# Redesigning a minibinder against a GMP synthase family protein

The target was a GMP synthase family protein from Burkholderiales, possibly a single domain of it. Its binding site spanned several helices, a strand and neighboring loops, against which a 63-residue minibinder laid a helix and a strand of its own.

Target sequence: MVSHREPWSETTAAWLAQLVAHDTPVLGICYGHQLLAHALGGEAGNHPAGVEVGTVTVTLEEAAATDPLLRGLPAQFPAHVVHWQSALRLPEGAVRLAGNDHEPVHAFRIGKHAWGVQFHPEFDAEAMRGYIDLLADDLASAGVDPAALRERVGPTDTAAGLLGRFARIVEAHHGS

Starting binder: MDLSKIRFVPLDDDAKSEEERKIRKKSAKKIKDVMREVPGKPPGVILFGDDDSFEKALDIYLR

Predicted complex (target, then binder):
Amino acid sequence: MVSHREPWSETTAAWLAQLVAHDTPVLGICYGHQLLAHALGGEAGNHPAGVEVGTVTVTLEEAAATDPLLRGLPAQFPAHVVHWQSALRLPEGAVRLAGNDHEPVHAFRIGKHAWGVQFHPEFDAEAMRGYIDLLADDLASAGVDPAALRERVGPTDTAAGLLGRFARIVEAHHGS
Amino acid sequence: MDLSKIRFVPLDDDAKSEEERKIRKKSAKKIKDVMREVPGKPPGVILFGDDDSFEKALDIYLR
Repeated sequence: MVSHREPWSETTAAWLAQLVAHDTPVLGICYGHQLLAHALGGEAGNHPAGVEVGTVTVTLEEAAATDPLLRGLPAQFPAHVVHWQSALRLPEGAVRLAGNDHEPVHAFRIGKHAWGVQFHPEFDAEAMRGYIDLLADDLASAGVDPAALRERVGPTDTAAGLLGRFARIVEAHHGS
Repeated sequence: MDLSKIRFVPLDDDAKSEEERKIRKKSAKKIKDVMREVPGKPPGVILFGDDDSFEKALDIYLR
């Protein structure tokens, strides 16, 4: 976990700081989002309200309207999540781009081309249901009904589309 | 370090069950396919996976 400050995590954090300093495009997904926040001077750790799992609504912040990754997206969209930890405090200079009632930071940017997202754009509904099934006992122990979560799983085309959007940013960044 | 050549790929063998392995493989393939199709293969990094997979992939890269 990022919050444990393992030796490889600190080596990776120094590497990520170099990427951001050189304006290399970065997209951190879930653990990578938390690691990116940590690497640039923020804090990652256990979410005080516990786990967020399933298909949830993510709401864009006002700053997203001019953000290269998120501009033009719907103000709210569904996303698949599986996380016990969070980016508890963003680095200085970071821009918060999205959140919901459970997780205030579902997306942020630092620098010009480095983003973190707490949700999983790479998951489809089948992957999300599979993770709910795998985690059913852990979820029940945390007071979360796995059957209810499984029933609410749905498509997340907007969130999944972020992967292609990021690829286009990488392409355009080197095209200039 | 030449950051322009770094791509990050989770290690499937860290999965604790065959079902988890299948999910991780499909998700990883989606990310790889998106990044493979960028013309000229310019530098860009996607950080995904859990801390065990992430650590193992980074260790392989740094060797």

All structures and effects came from computer prediction, and none was measured. Each variant was made from the best design so far and compared with it.

## Isoleucine 23 to glutamine

Ile23, in the binder's helix, packed against the target's Ala127, Gly130 and Tyr131. Given glutamine there, predicted binding dropped. The variant could not be placed on the target with confidence, so its contacts were unknown. A polar amide probably made a poor cover for this largely nonpolar patch.

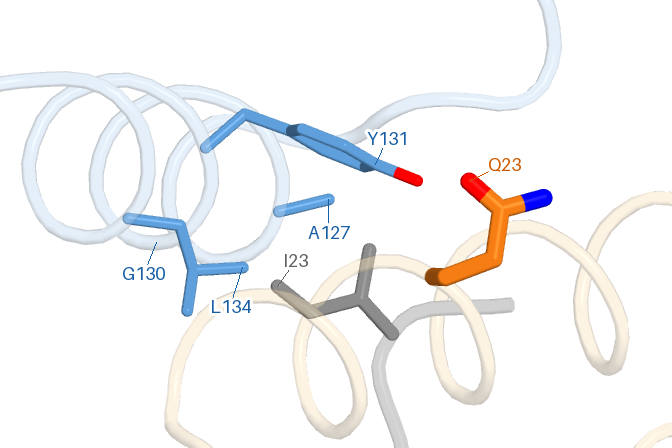
Isoleucine 23 to glutamine, overlaid on the earlier pose near target Ala127, Gly130 and Tyr131, with the old side chain gray, the new one orange and target residues blue. Throughout, dashed lines are the polar contacts of just the one model drawn; a bond that most other predictions lack is treated as absent in the text.

## Glutamate 37 to aspartate and phenylalanine 54 to asparagine

The binder's Glu37 grazed the target's Arg168, while its loop residue Phe54 lay against target Thr12, Tyr31 and Leu35. Swapped in together, the substitutions did not appreciably alter modelled binding and were set aside. Neither new residue held a lasting contact, which suggested that the aromatic packing had contributed little.

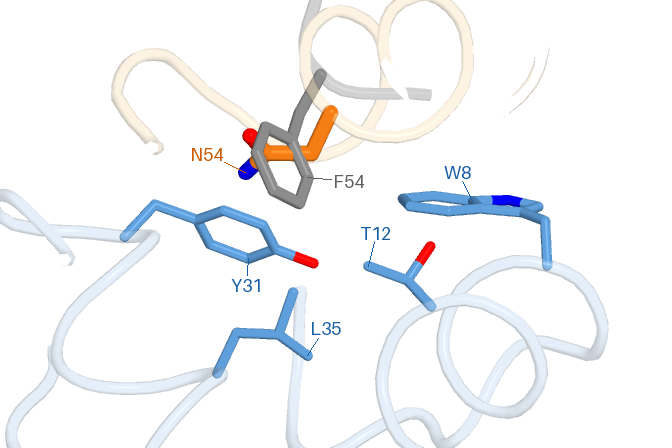
Phenylalanine 54 to asparagine, with target Trp8, Thr12, Tyr31 and Leu35.

## Glycine 44 to alanine

Gly44, in the binder's interface strand, only brushed the target's Thr24, Pro25 and Val170. With alanine, predicted affinity rose sharply, and this variant became the best design so far. The added methyl group packed against Val170, and binder Met35 gained contact with target Ala167. Alanine probably filled a small hydrophobic gap while making the strand less flexible.

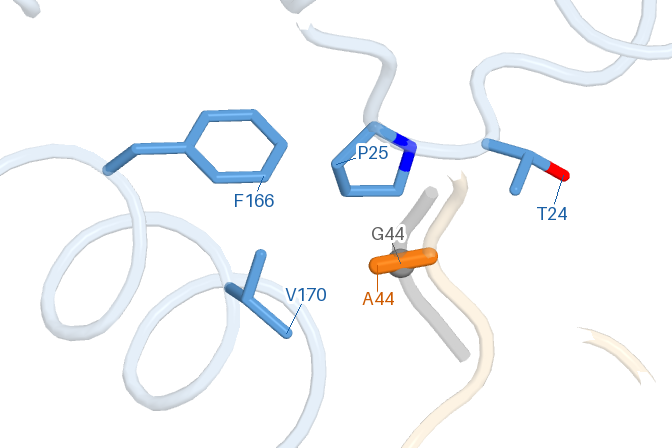
Glycine 44 to alanine, with target Thr24, Pro25, Phe166 and Val170.

## Proline 42 to arginine and aspartate 50 to isoleucine

These binder residues sat in loops flanking the strand. Pro42 rested on the target's Val170 and His174, and Asp50 had no stable partner. Given both substitutions, computed binding rose, and the pair was carried forward.

The pose shifted. Arg42 packed against target Val170 and Glu171 and hydrogen-bonded to the backbone of Glu171 and His173. Ile50 settled against target Val82, Phe123 and Tyr131, a greasy cluster better suited to a hydrocarbon than to a carboxylate. Either substitution, or both, could have supplied the gain.

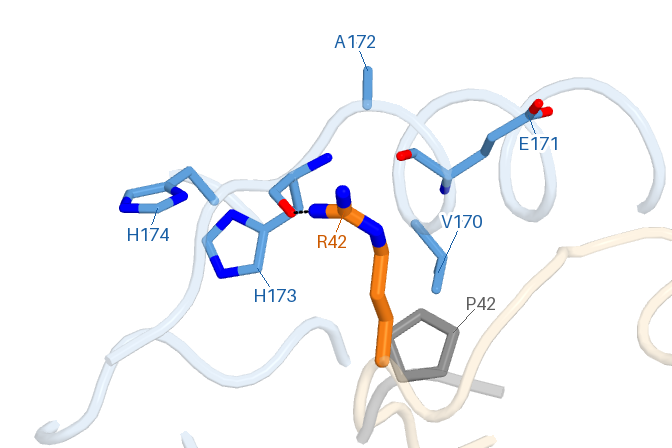
Proline 42 to arginine, with target Val170, Glu171, His173 and His174.

## Aspartate 51 to histidine and aspartate 52 to glycine

In the binder's loop, Asp51 hydrogen-bonded to the target's Gln34 and the backbone of Trp84 and Gln85, while Asp52 touched target Trp84 and Leu135. Introduced together, histidine and glycine left predicted binding about the same and were not kept. In a shifted pose, His51 lay against Trp84 and Gly52 skimmed target Tyr31. New packing by binder Phe54 and Glu55 may have offset the lost hydrogen bonds.

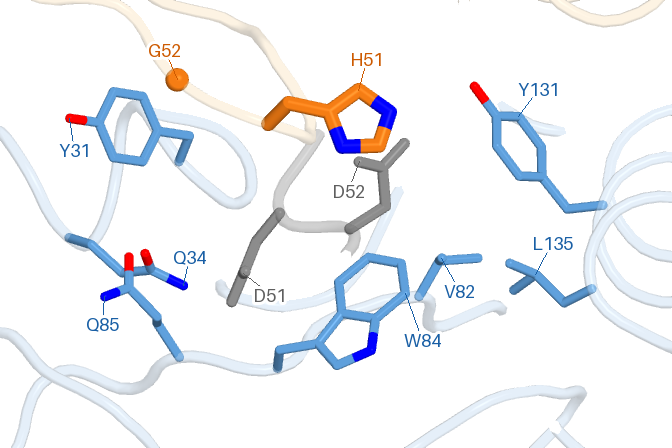
Aspartate 51 to histidine and aspartate 52 to glycine, with target Tyr31, Gln34, Trp84 and Gln85.

## Serine 27 to alanine and valine 34 to threonine

Along the binder's helix, Ser27 touched the target's Glu122 and Val34 touched its Leu163. With both substitutions, modelled affinity rose, giving a new best design so far. Ala27 reached target Phe123 as well as Glu122, and Thr34 stayed on Leu163. Alanine favors helices and suits an aromatic neighbor, but its effect could not be separated from the threonine's.

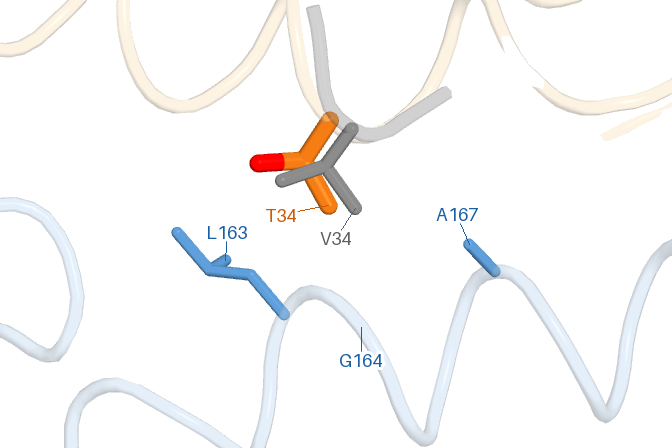
Valine 34 to threonine, with target Leu163, Gly164 and Ala167.

## Leucine 58 to phenylalanine

The binder's loop residue Leu58 made only glancing contact with the target's Tyr31 and Ala44. Given phenylalanine, predicted binding dropped. The ring packed against target Trp8, Thr12, Tyr31 and Leu35, but binder Leu11 lost Leu35 and binder Arg7 lost target Trp15. The larger side chain may have gained its contacts at the expense of others.

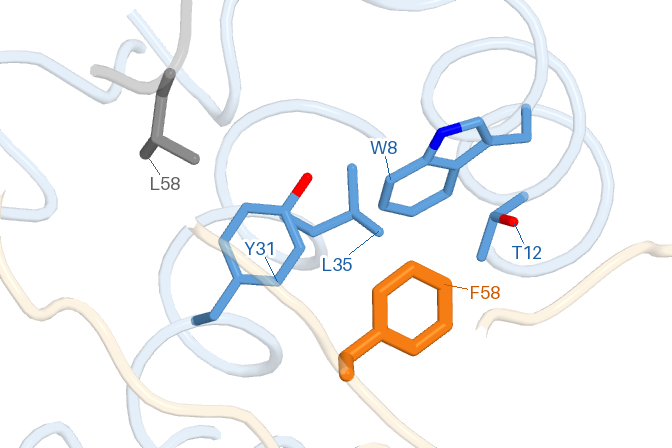
Leucine 58 to phenylalanine, with the old binder overlaid on the new pose near target Trp8, Thr12, Tyr31 and Leu35.

## Serine 53 to proline

Ser53, in the same binder loop, lightly touched the target's Trp84 and Gln85. Swapped into the best design so far, proline made no real difference to computed binding and was not retained. It packed against Trp84, but the pose moved and binder Leu11 left target Tyr31 and Leu35. Gains and losses apparently balanced.

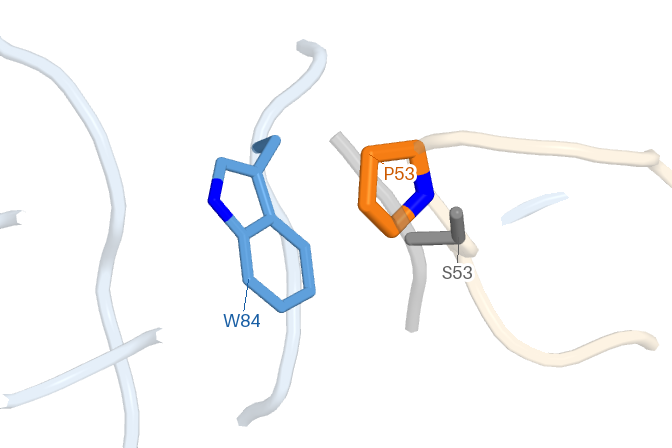
Serine 53 to proline, beside target Trp84.

## Alanine 27 to glycine

The binder's Ala27 sat against the target's Glu122 and Phe123. With glycine, predicted affinity stayed about where it was, and alanine remained. Gly27 scarcely reached Glu122, while binder Ile23 picked up Phe123. The methyl group therefore seemed dispensable, which cast doubt on it as the source of the earlier paired gain.

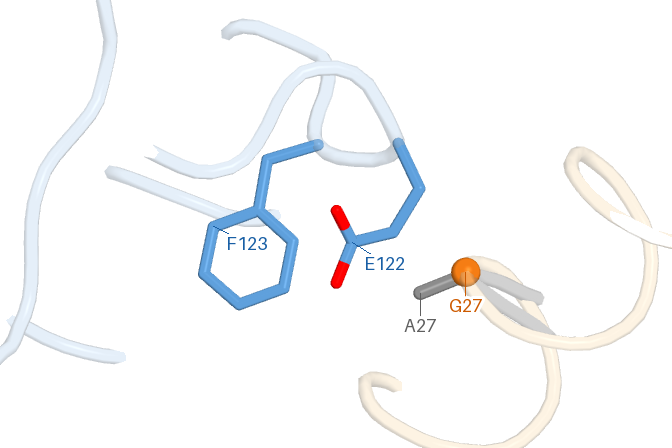
Alanine 27 to glycine, with target Glu122 and Phe123.

## Alanine 44 to glycine

Ala44, in the binder's strand, packed against the target's Val170. Given a return to glycine, modelled binding dropped. The residue again merely skirted target Thr24, Pro25 and Val170. This reversal supported the inference that the methyl group itself mattered.

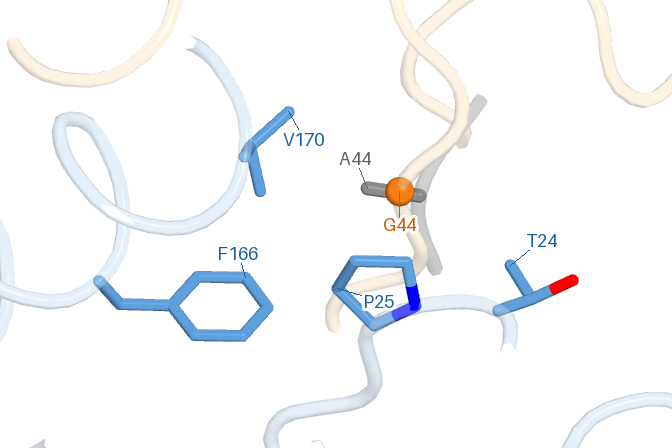
Alanine 44 to glycine, with target Thr24, Pro25, Phe166 and Val170.

## Leucine 47 to tyrosine and phenylalanine 54 to histidine

The backbone of binder Leu47 hydrogen-bonded to the target's Leu27 and Ile29, and binder Phe54 now rested on target Trp84. Swapped in together, the substitutions impaired predicted binding.

Tyr47 kept the backbone bonds and packed against target Thr12, Tyr31, Gly32 and Leu35, while His54 found no regular partner. The pose shifted, and binder Leu11 lost Tyr31 and Leu35. The tyrosine may have fitted this nonpolar region poorly, although the histidine could also have been responsible.

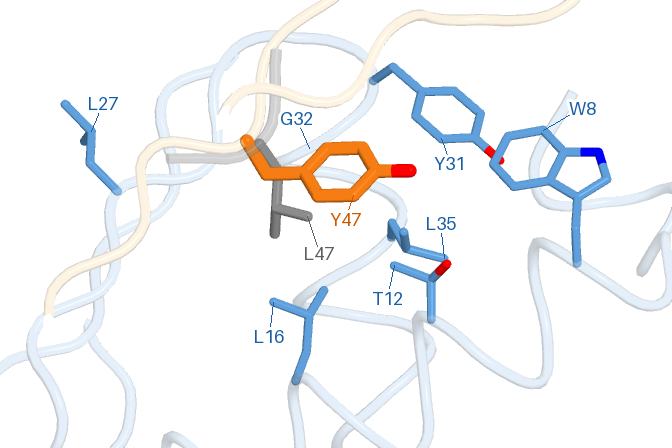
Leucine 47 to tyrosine, with target Thr12, Leu27, Tyr31, Gly32 and Leu35.

## Isoleucine 46 to glutamine

Ile46, in the binder's strand, packed against the target's Phe166. With glutamine, computed affinity fell steeply. Gln46 still touched Phe166 and also reached target Leu27, so the likely problem was chemistry: an amide buried among hydrophobic side chains gives up water without gaining hydrogen-bond partners. Isoleucine's preference for strands was lost too.

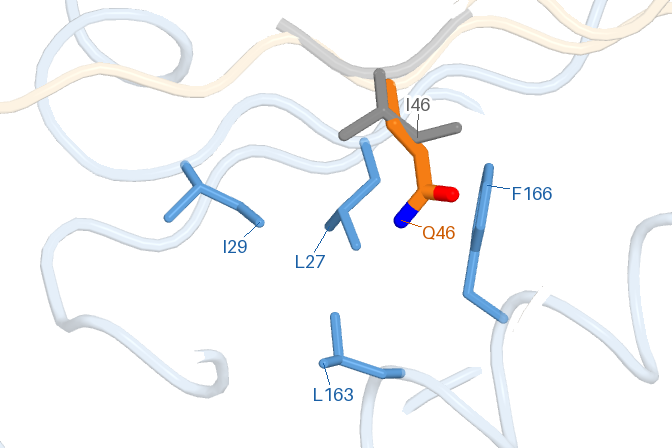
Isoleucine 46 to glutamine, with target Leu27, Ile29, Leu163 and Phe166.

## Leucine 47 to glutamine and leucine 58 to valine

Binder Leu47 paired through its backbone with the target's Leu27 and Ile29, and binder Leu58 lay at the fringe of target Tyr31 and Ala44. Given both substitutions, predicted binding dropped.

Gln47 preserved the pairing and touched target Gly32, while Val58 made no persistent contact. The pose shifted, again separating binder Leu11 from target Tyr31 and Leu35. Both replacements for Leu47 had added a polar group to nonpolar surroundings, a plausible shared cause, but neither was tested alone.

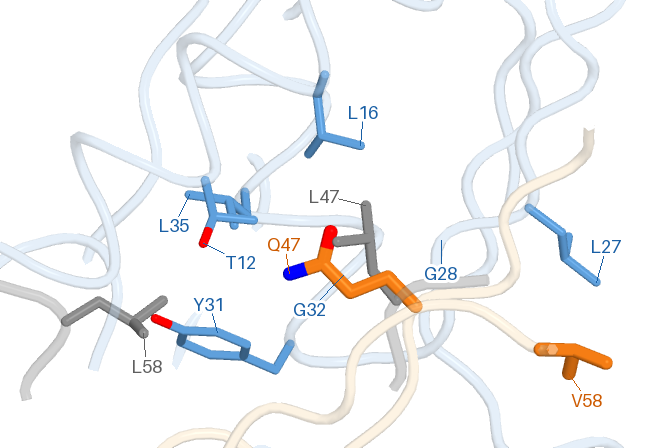
Leucine 47 to glutamine and leucine 58 to valine, with target Leu27, Tyr31, Gly32 and Leu35.

## Phenylalanine 48 to tyrosine

Phe48, in the binder's strand, lay against the target's Ile29. Swapped into the best design so far, tyrosine left modelled binding essentially unchanged and was not adopted. The ring still met Ile29, and the added hydroxyl was apparently tolerated without being useful.

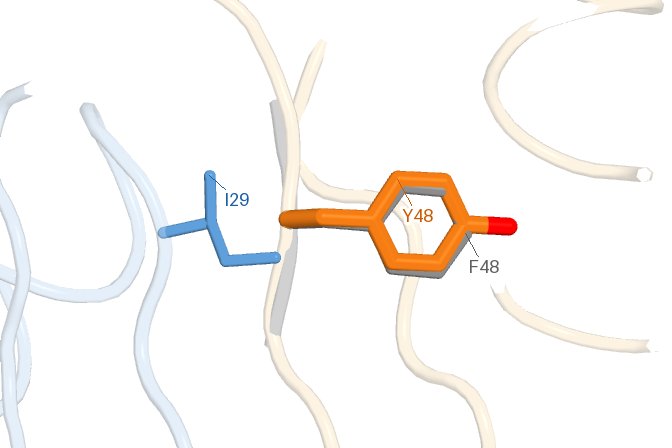
Phenylalanine 48 to tyrosine, beside target Ile29.

## Methionine 35 to proline

Met35, in the binder's helix, packed against the target's Phe166, Ala167 and Val170. With proline, predicted affinity fell sharply, and no reliable pose emerged. Proline lacks the backbone hydrogen that a helix needs and cannot match methionine's reach, so it probably damaged both the helix and its hydrophobic contact.

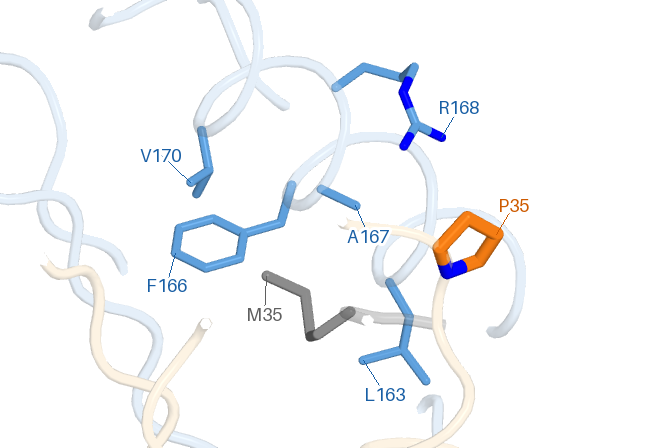
Methionine 35 to proline, overlaid on the earlier pose near target Phe166, Ala167 and Val170.

## Glycine 49 to glutamine and isoleucine 50 to alanine

Binder Gly49 made a backbone hydrogen bond with the target's Tyr31, and binder Ile50 packed among target Val82, His120, Phe123 and Tyr131. Given both substitutions, computed binding dropped.

In a shifted pose, Gln49 lay against Tyr31 without the backbone bond, and Ala50 lost steady contact with the target. Disturbed strand pairing, a vacated hydrophobic cluster, or both could have accounted for the decline.

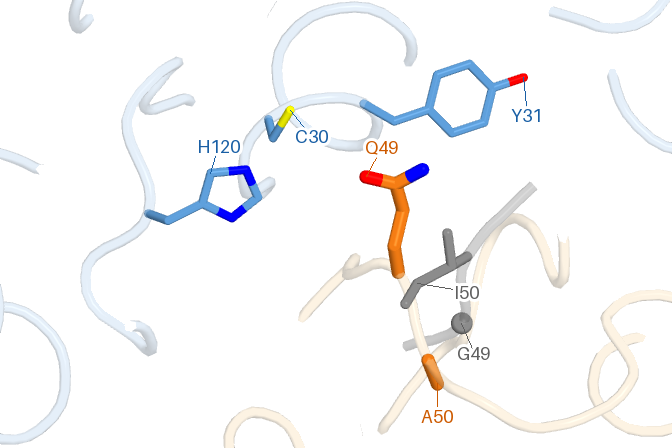
Glycine 49 to glutamine and isoleucine 50 to alanine, with the old binder overlaid on the new pose near target Cys30, Tyr31 and His120.

## The final design

The best design overall carried five substitutions: serine 27 to alanine, valine 34 to threonine, proline 42 to arginine, glycine 44 to alanine and aspartate 50 to isoleucine. It was predicted to bind far better than the starting binder, with a confidently modelled interface.

Final binder: MDLSKIRFVPLDDDAKSEEERKIRKKAAKKIKDTMREVPGKRPAVILFGIDDSFEKALDIYLR

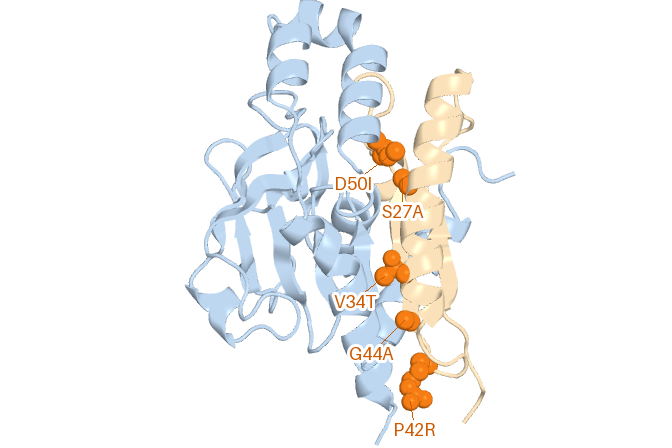
The final complex, with the target pale blue, the binder pale orange and side chains that differ from the start as orange spheres.

## What this target wants from a binder

The predictions favored a binder strand paired with the target's backbone from Pro25 to Tyr31, supported by hydrophobic side chains. The clearest preferences were binder Ala44 against target Val170 and binder Ile46 against target Phe166. In the binder's helix, they favored Ile23 over target Ala127, Gly130 and Tyr131, and Met35 over target Phe166, Ala167 and Val170.

Evidence for binder Thr34, Arg42, Leu47, Gly49 and Ile50 came only from paired substitutions, but it supported keeping them, with a large nonpolar side chain at 50 facing the target's Val82, Phe123 and Tyr131. Binder positions 27, 48 and 51 to 54 appeared more tolerant.

The changes to avoid in the binder were glutamine at 23 or 46, proline at 35, glycine at 44 and phenylalanine at 58. Extra contacts alone did not raise predicted affinity, and the favored side chains were generally those that matched the size and polarity of the surface they covered.